# Mutating a minibinder against a Brucella/Ochrobactrum glyoxalase superfamily protein

The target was a Glyoxalase/Bleomycin resistance/Dioxygenase superfamily protein from the Brucella/Ochrobactrum group.

Target sequence: MNIIAHVEIPVTDIDRAIAFYSDVFRVGFGKIAEIHGNRMAYFPFEEGKEGASCALAEGEVYVPTVNGAIIYFSVTDIDAVIARATAIGSDLLFPKTALPDGGFVAEILDSEGNRIAIQQL

Starting binder sequence: NKTVVFEVEVQGETLEVELNYYEVNGFLVFYGYSEEYDRYVAIIAKDFEEAREKAQEFLQELFEELSR

Predicted structure:
């Protein structure tokens, strides 16, 4: 059993964050949910497929950081993702690097100040 | 606070899209929620012309998705 069930990415401006992740990863978000005074925007999630559910979370306890846990996003075209991110001002924090078993990894700064990783296998 | 209306062409029709927007770090952030399609529209762009192009592309992809 993979024990990570759900991930929450802290954001200070949920509208800006939705725009960033939509543009960079080409994913859509539905209505912002309000849960216990926090605002949540859920990434597309399909039961029966691998990976944890994930939300962008805006609220008092959700403080973005470059020094926290690093979320790895699986992508099919790492070059396109990096290009879209840098076109809207995202910093490339760790350059595109080949993995020993094939594939690539990179790290970027999201719109909120989080360090996130991009992985193409 | 501030809003803009874009005219976009999708599937041969001209549509008007109204979005809220604000400026941050030299970029413009546009957003709005469509209850009909349960879809949040959010765009980062350097200027209004780029934003209109991205909005048009977004709606073209959305309508293709919904027509399946």
């Amino acid at each position: 059993m993979n024990i990570i069930a759900h991930v929450e990415i802290p954001v200070t401006d949920i509208d800006r964050a939705i725009a960033f992740y939509s543009d960079v990863f080409r994913v859509g978000f539905g209505k912002i949910a309000e849960i216990h005074g926090n605002r949540m925007a859920y990434f597309p999630f399909e039961e029966g497929k691998e990976g944890a559910s994930c939300a962008l979370a805006e609220g008092e306890v959700y403080v973005p950081t470059v020094n926290g846990a690093i979320i790895y996003f699986s992508v099919t075209d790492i070059d396109a993702v990096i290009a879209r991110a840098t076109a809207i001002g995202s910093d490339l924090l760790f350059p595109k690097t080949a993995l020993p078993d094939g594939g690539f990894v990179a790290e970027i700064l999201d719109s909120e100040g989080n360090r996130i990783a991009i992985q193409q296998l | 606070n501030k809003t803009v209306v874009f005219e976009v062409e999708v599937q041969g029709e001209t549509l008007e899209v109204e979005l809220n927007y604000y400026e941050v770090n030299g970029f413009l952030v546009f957003y709005g929620y469509s209850e009909e399609y349960d879809r949040y529209v959010a765009i980062i762009a350097k200027d209004f012309e780029e934003a209109r192009e991205k909005a048009q592309e977004f709606l073209q992809e959305l309508f293709e998705e919904l027509s399946r």

All structures and binding effects described here were computed with a model, and none was measured.

## Variant 1: Phe27Leu, Phe48Leu and Phe58Gln

The starting binder served as the first template. Its Phe27, on strand 3, lay against target Ile88 and Gly89, while Phe48 and Phe58, on the helix, had no lasting contact with the target. Together, the mutations were predicted to stabilize the complex greatly, and this variant became the template.

Leu27 still met target Ile88, Leu48 stayed out of the interface, and Gln58 grazed target Ser22. Binder Tyr40 also settled against target Asp15. These small changes did not explain so large a gain, and no single mutation could be credited.

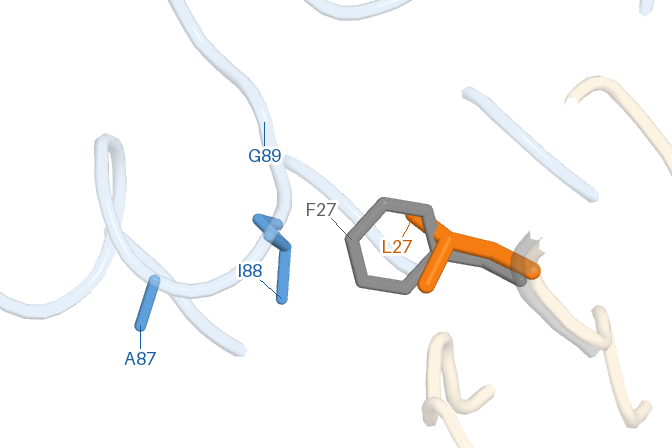
Phe27Leu beside target Ala87, Ile88 and Gly89, with the old side chain in gray, the new one in orange and target residues in blue. Throughout, dashed lines are the polar contacts of just the one model drawn; the description keeps to bonds found in a majority of the models.

## Variant 2: Tyr40Val

Binder Tyr40, on strand 4, hydrogen-bonded to target Asp15 and nestled among Asp15, Ile18, Phe29 and Ile32, with its backbone paired to that of Phe29. Compared with the template, the binder carrying Tyr40Val showed a loss of predicted affinity.

Valine kept only the backbone pairing and the Ile18 contact. Binder Tyr31 picked up target Ile32, but binder Asp38 lost its hydrogen bond to the backbone of target Lys31. Valine was probably too short to cover this largely hydrophobic patch.

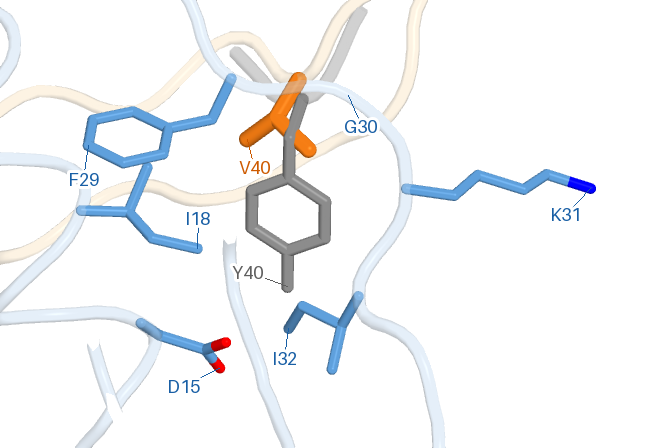
Tyr40Val with target Asp15, Ile18, Phe29 and Ile32.

## Variant 3: Leu27Ala, Tyr31Leu and Tyr40His

On binder strand 3, Leu27 touched target Ile88 and Tyr31 touched target Asp15, while Tyr40 covered the patch around target Ile18. After all three mutations, the modelled binder held on far more loosely than the template did.

Ala27 no longer reached Ile88, though Leu31 still met Asp15. His40 retained the hydrophobic contacts and backbone pairing, but traded Asp15 for a hydrogen bond to the backbone of target Gly30. Binder Asp38 lost its bond to target Lys31, while binder Glu35 formed a salt bridge with that lysine and binder Arg39 met target Phe29. Smaller side chains at several sites may have buried too little surface.

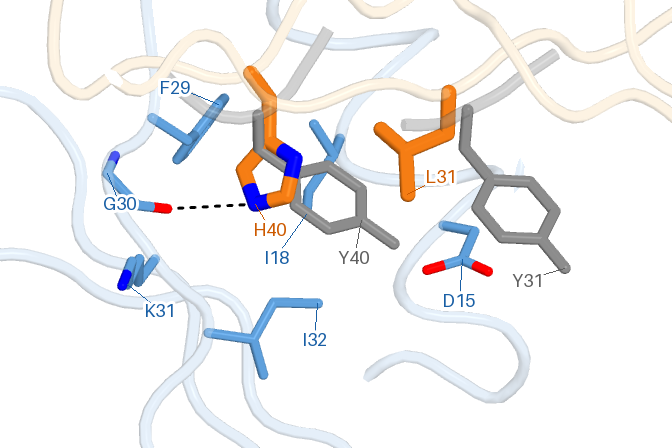
Tyr40His and Tyr31Leu with target Asp15, Ile18 and Phe29 through Ile32.

## Variant 4: Tyr40Ile

This mutation put a branched aliphatic side chain where the binder's ring had spanned target Asp15, Ile18, Phe29 and Ile32. The computed verdict for binding was impairment.

Ile40 kept the backbone pairing and touched target Ile18, Gly30, Lys31 and Ile32, but its side chain missed Asp15 and Phe29. The hydrogen bond from binder Asp38 disappeared again. Hydrophobicity alone seemed insufficient, and tyrosine's flat shape and reach probably mattered too.

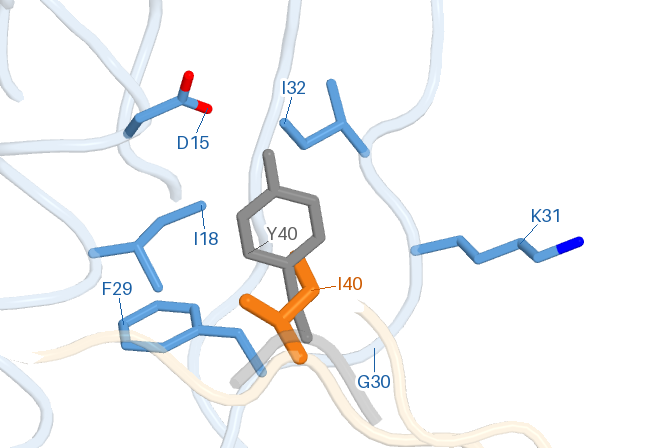
Tyr40Ile with target Asp15, Ile18 and Phe29 through Ile32.

## Variant 5: Tyr22His, Tyr33Asp and Ile43Asp

Binder Tyr22, on strand 2, hydrogen-bonded to target Asp13. Tyr33, on strand 3, rested on target Lys31, and Ile43, on strand 4, brushed target Ala19. The combination was predicted to destabilize the complex severely.

The model could not place the binder reliably, so there were no new contacts to interpret. Aspartate is a poor strand former and costly to bury, which offered a possible reason without singling out a mutation.

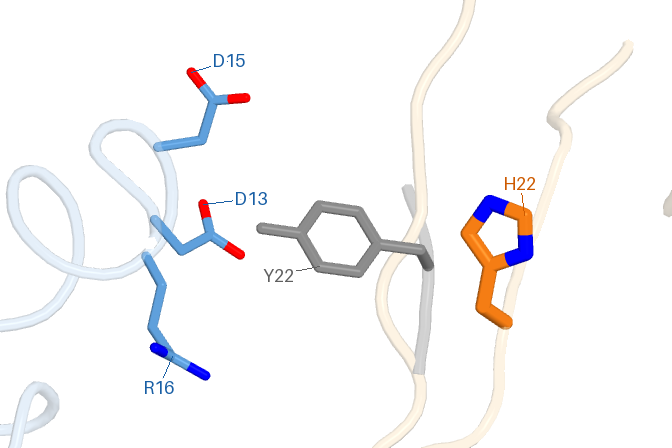
Tyr22His with target Asp13, Asp15 and Arg16, the variant superimposed on the earlier design's pose.

## Variant 6: Tyr22Trp, Ala42Val and Ile44Met

Binder Tyr22 bonded to target Asp13. On strand 4, Ala42 sat against target Ile18 and Ala19, and Ile44 against target Ala19, Phe20 and Ile88. The triple mutant showed essentially no change in predicted affinity, and the template was kept.

The binder shifted, bringing Trp22 onto target Ala19, Val42 onto Ala19 and Ser22, and Met44 onto Asp23 and Ile88. Binder Val24 and Asn25 took over from Leu27 at target Ile88, and Asn25 bonded to the backbone of target Ala87. Meanwhile, binder Val29 left target Arg16 and Tyr40 lost its bond to target Asp15. Gains and losses apparently cancelled.

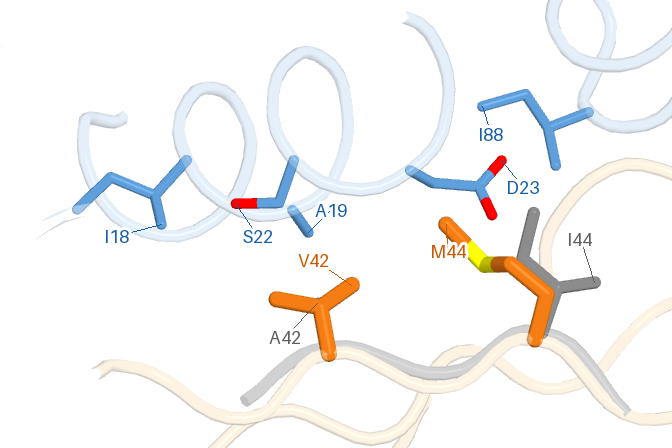
Ile44Met and Ala42Val with target Ile18, Ala19, Ser22, Asp23 and Ile88, the old binder superimposed on the new pose.

## Variant 7: Ile43Tyr

Binder Ile43 made only glancing contact with target Ala19. After Ile43Tyr, the binder was expected to hold on about as tightly as the template, which stayed in place.

Tyr43 leaned on target Asp23, and the backbone of binder Ile44 gained a hydrogen bond to the same residue, but Tyr40 lost touch with target Asp15. This looked like another even trade, suggesting that the Asp15 bond could be compensated for.

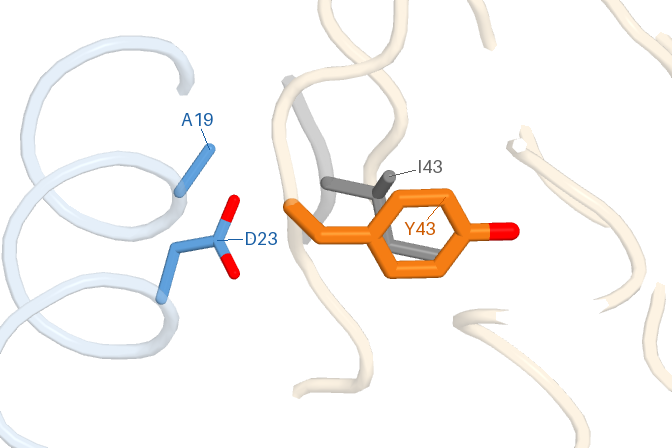
Ile43Tyr with target Ala19 and Asp23.

## Variant 8: Arg39Tyr

Binder Arg39, on strand 4, lay against Gly28 in a target loop. With tyrosine introduced, the predicted verdict was improvement, and this variant became the template.

Tyr39 only skimmed target Gly28 and Phe29, and a salt bridge between binder Glu57 and target Arg26 was lost, so the contacts did not account for the gain. Tyrosine favors strands and may have steadied the backbone next to Tyr40.

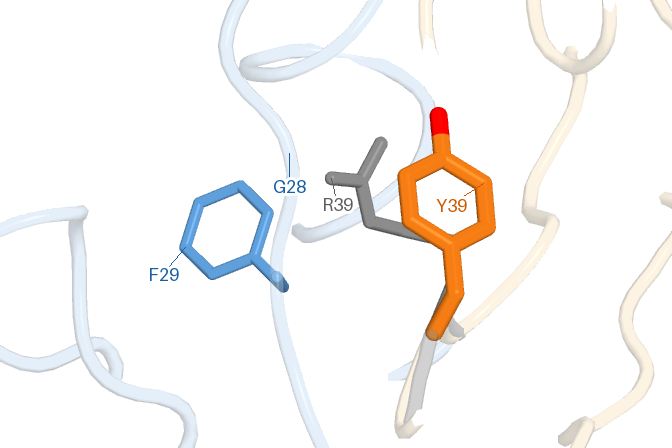
Arg39Tyr with target Gly28 and Phe29.

## Variant 9: Tyr22Asn and Ala42Trp

Binder Tyr22 reached target Asp13, and Ala42 sat against Ile18 and Ala19 on a target helix. In the model, the pair of mutations strongly destabilized the complex.

No trustworthy binding pose emerged. Valine had been tolerated at position 42 in variant 6, alongside other mutations and a shift, but tryptophan may have been too bulky to fit against the helix. Asn22 could also have contributed.

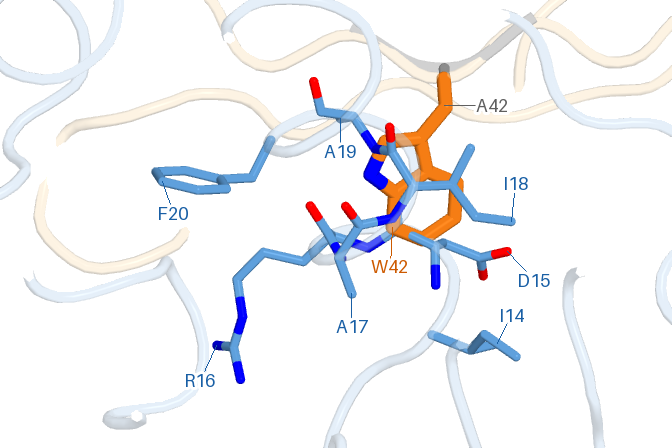
Ala42Trp with target Ile14 through Phe20, the variant superimposed on the earlier design's pose.

## Variant 10: Tyr33Asp

Here one mutation from variant 5 was tested alone, replacing the binder ring that rested on target Lys31. Relative to the template, it brought a large loss of predicted affinity.

The binder's placement was again uncertain. An acid near a lysine might look attractive, but an aromatic ring can cover the lysine's hydrocarbon stem and support the strand, and aspartate probably did neither. This mutation alone could have explained the result of variant 5.

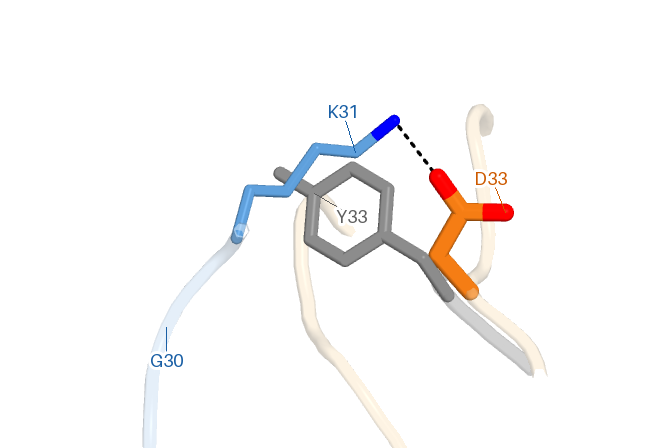
Tyr33Asp with target Gly30 and Lys31.

## Variant 11: Asp38Tyr and Tyr40Trp

On binder strand 4, Asp38 hydrogen-bonded to the backbone of target Lys31, and Tyr40 engaged target Asp15, Ile18, Phe29 and Ile32. After both were enlarged, the binder was predicted to hold on much more loosely than the template.

The model settled on no dependable arrangement. Tyr38 removed the carboxylate that suited the target backbone, and both larger rings may have crowded the loop, though their effects could not be separated.

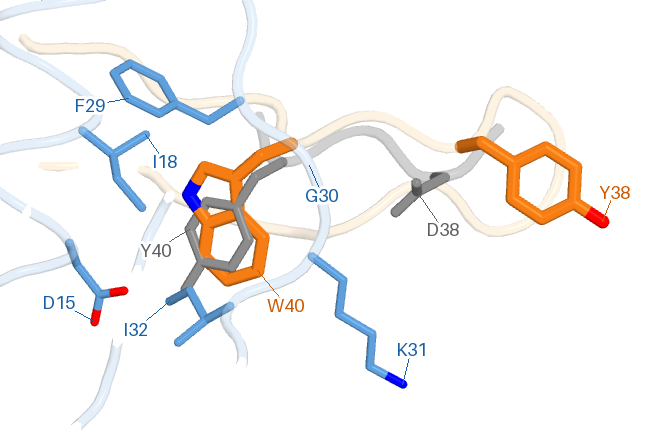
Tyr40Trp and Asp38Tyr with target Asp15, Ile18 and Phe29 through Ile32.

## Variant 12: Lys2Gly and Val24Asp

Binder Lys2, on strand 1, had no persistent target contact, and Val24, on strand 2, just reached target Arg16. The computed verdict was improvement, and both mutations were carried into the template.

Asp24 formed a salt bridge with Arg16, while Gly2 stayed out of the interface. Turning a marginal hydrophobic contact into a charge pair was a plausible source of the gain, although neither mutation was tested alone.

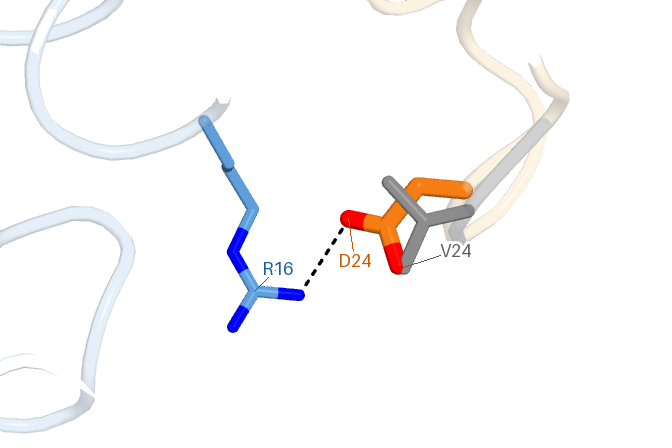
Val24Asp with target Arg16.

## Variant 13: Val29Lys

Binder Val29, on strand 3, pressed against the same target Arg16. Val29Lys was predicted to destabilize the complex greatly.

The pose was too uncertain to read contacts from. Lysine probably put a positive charge against the arginine where valine had offered a compact nonpolar surface, and it may also have competed for binder Asp24.

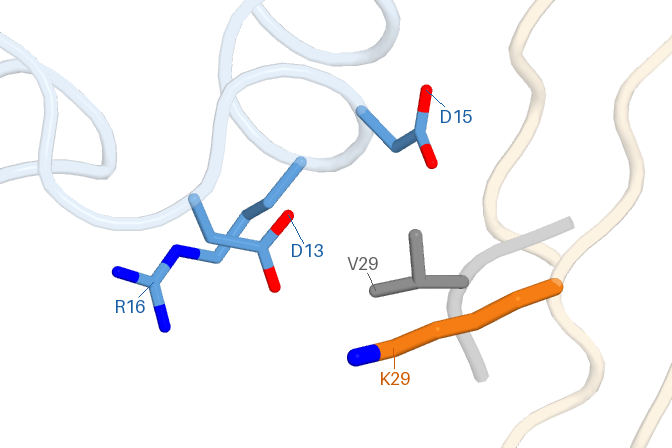
Val29Lys with target Asp13, Asp15 and Arg16.

## Variant 14: Tyr33Phe, Asp38Leu and Lys54Leu

Binder Tyr33 and Asp38 both engaged target Lys31, while Lys54, on the binder helix, formed a salt bridge with target Asp23. Against the template, this variant showed a steep drop in computed affinity.

Phe33 still rested on Lys31, but Leu38 merely brushed target Gly30 and Leu54 had no steady partner. The side chain of binder Tyr40 also came off target Phe29. Losing the hydrogen bond and salt bridge seemed a likelier cause than losing the hydroxyl at position 33.

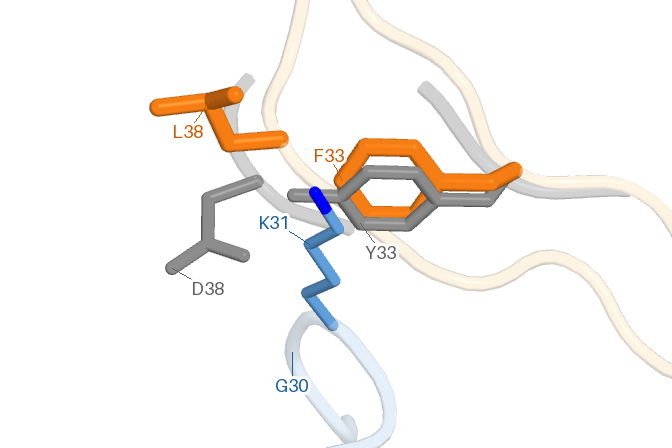
Tyr33Phe and Asp38Leu with target Gly30 and Lys31.

## Variant 15: Tyr22Glu, Tyr40Asn and Glu61Asp

Binder Tyr22 bonded to target Asp13, Tyr40 covered the patch around target Ile18, and Glu61, on the helix, paired with target Arg26. After these mutations, the modelled binder held on more loosely than the template.

Asp61 preserved the salt bridge, but Glu22 brought a negative charge close to Asp13. Asn40 hydrogen-bonded to the backbone of target Phe29 and Gly30 while giving up the ring's packing and its bond to target Asp15. Repulsion and lost packing probably outweighed the new bonds.

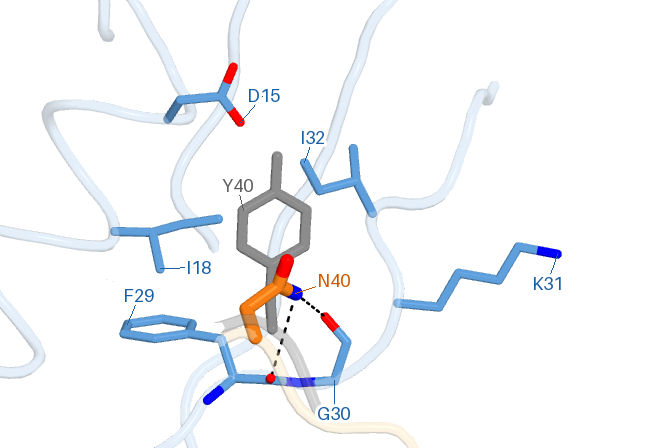
Tyr40Asn with target Asp15, Ile18 and Phe29 through Ile32.

## Variant 16: Lys54His

This mutation changed only the binder lysine that paired with target Asp23. The predicted verdict was impairment, and the template was retained.

His54 made no stable contact with the target. Being shorter and mostly neutral, histidine presumably lacked the reach and charge for the salt bridge, consistent with the loss that accompanied leucine here in variant 14.

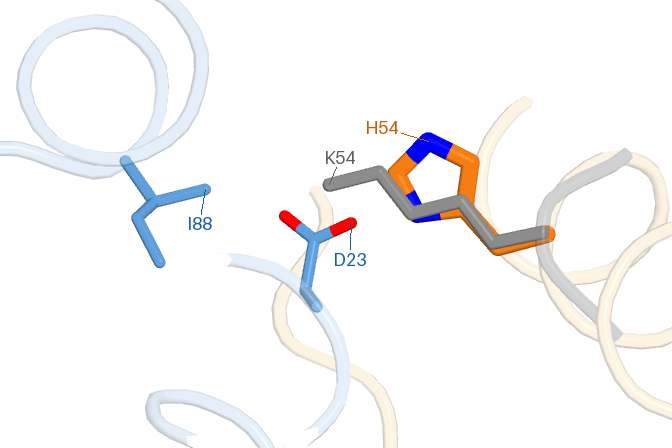
Lys54His with target Asp23 and Ile88.

## The final design and what this target wants

The best design was variant 12, which carried Lys2Gly, Val24Asp, Phe27Leu, Arg39Tyr, Phe48Leu and Phe58Gln. It was predicted to bind far better than the starting binder, and its interface was modelled with confidence.

Final binder sequence: NGTVVFEVEVQGETLEVELNYYEDNGLLVFYGYSEEYDYYVAIIAKDLEEAREKAQEQLQELFEELSR

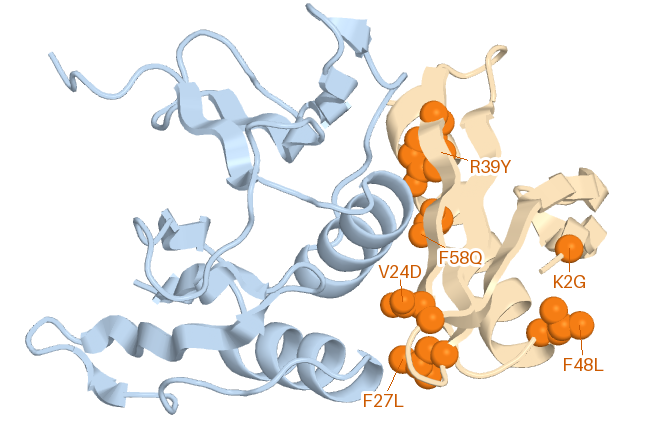
The whole final complex, with the target in pale blue, the binder in pale orange and side chains that differ from the start as orange spheres.

The predictions favored a binder sheet with a nonpolar and aromatic center. At position 40, tyrosine did best, covering target Ile18, Phe29 and Ile32 while its backbone paired with the target loop. An aromatic ring at 33 and aspartate at 38 suited target Lys31, and Tyr31 met target Asp15. A small residue at 42 and hydrophobic ones at 27 and 44 fitted the surface around target Ala19 and Ile88. Tyrosine was preferred to arginine at 39, despite making little contact.

Around that center, the predictions favored complementary polar groups: binder Asp24 for target Arg16, Lys54 for target Asp23, an acid at 61 for target Arg26, and Tyr22 for target Asp13. They argued most directly against aliphatic residues at 40, aspartate at 33, lysine in place of Val29, and losing the positive charge at 54. On the evidence of combined mutations only, they also discouraged a very bulky residue at 42, an acid at 22 and hydrophobic replacements for Asp38.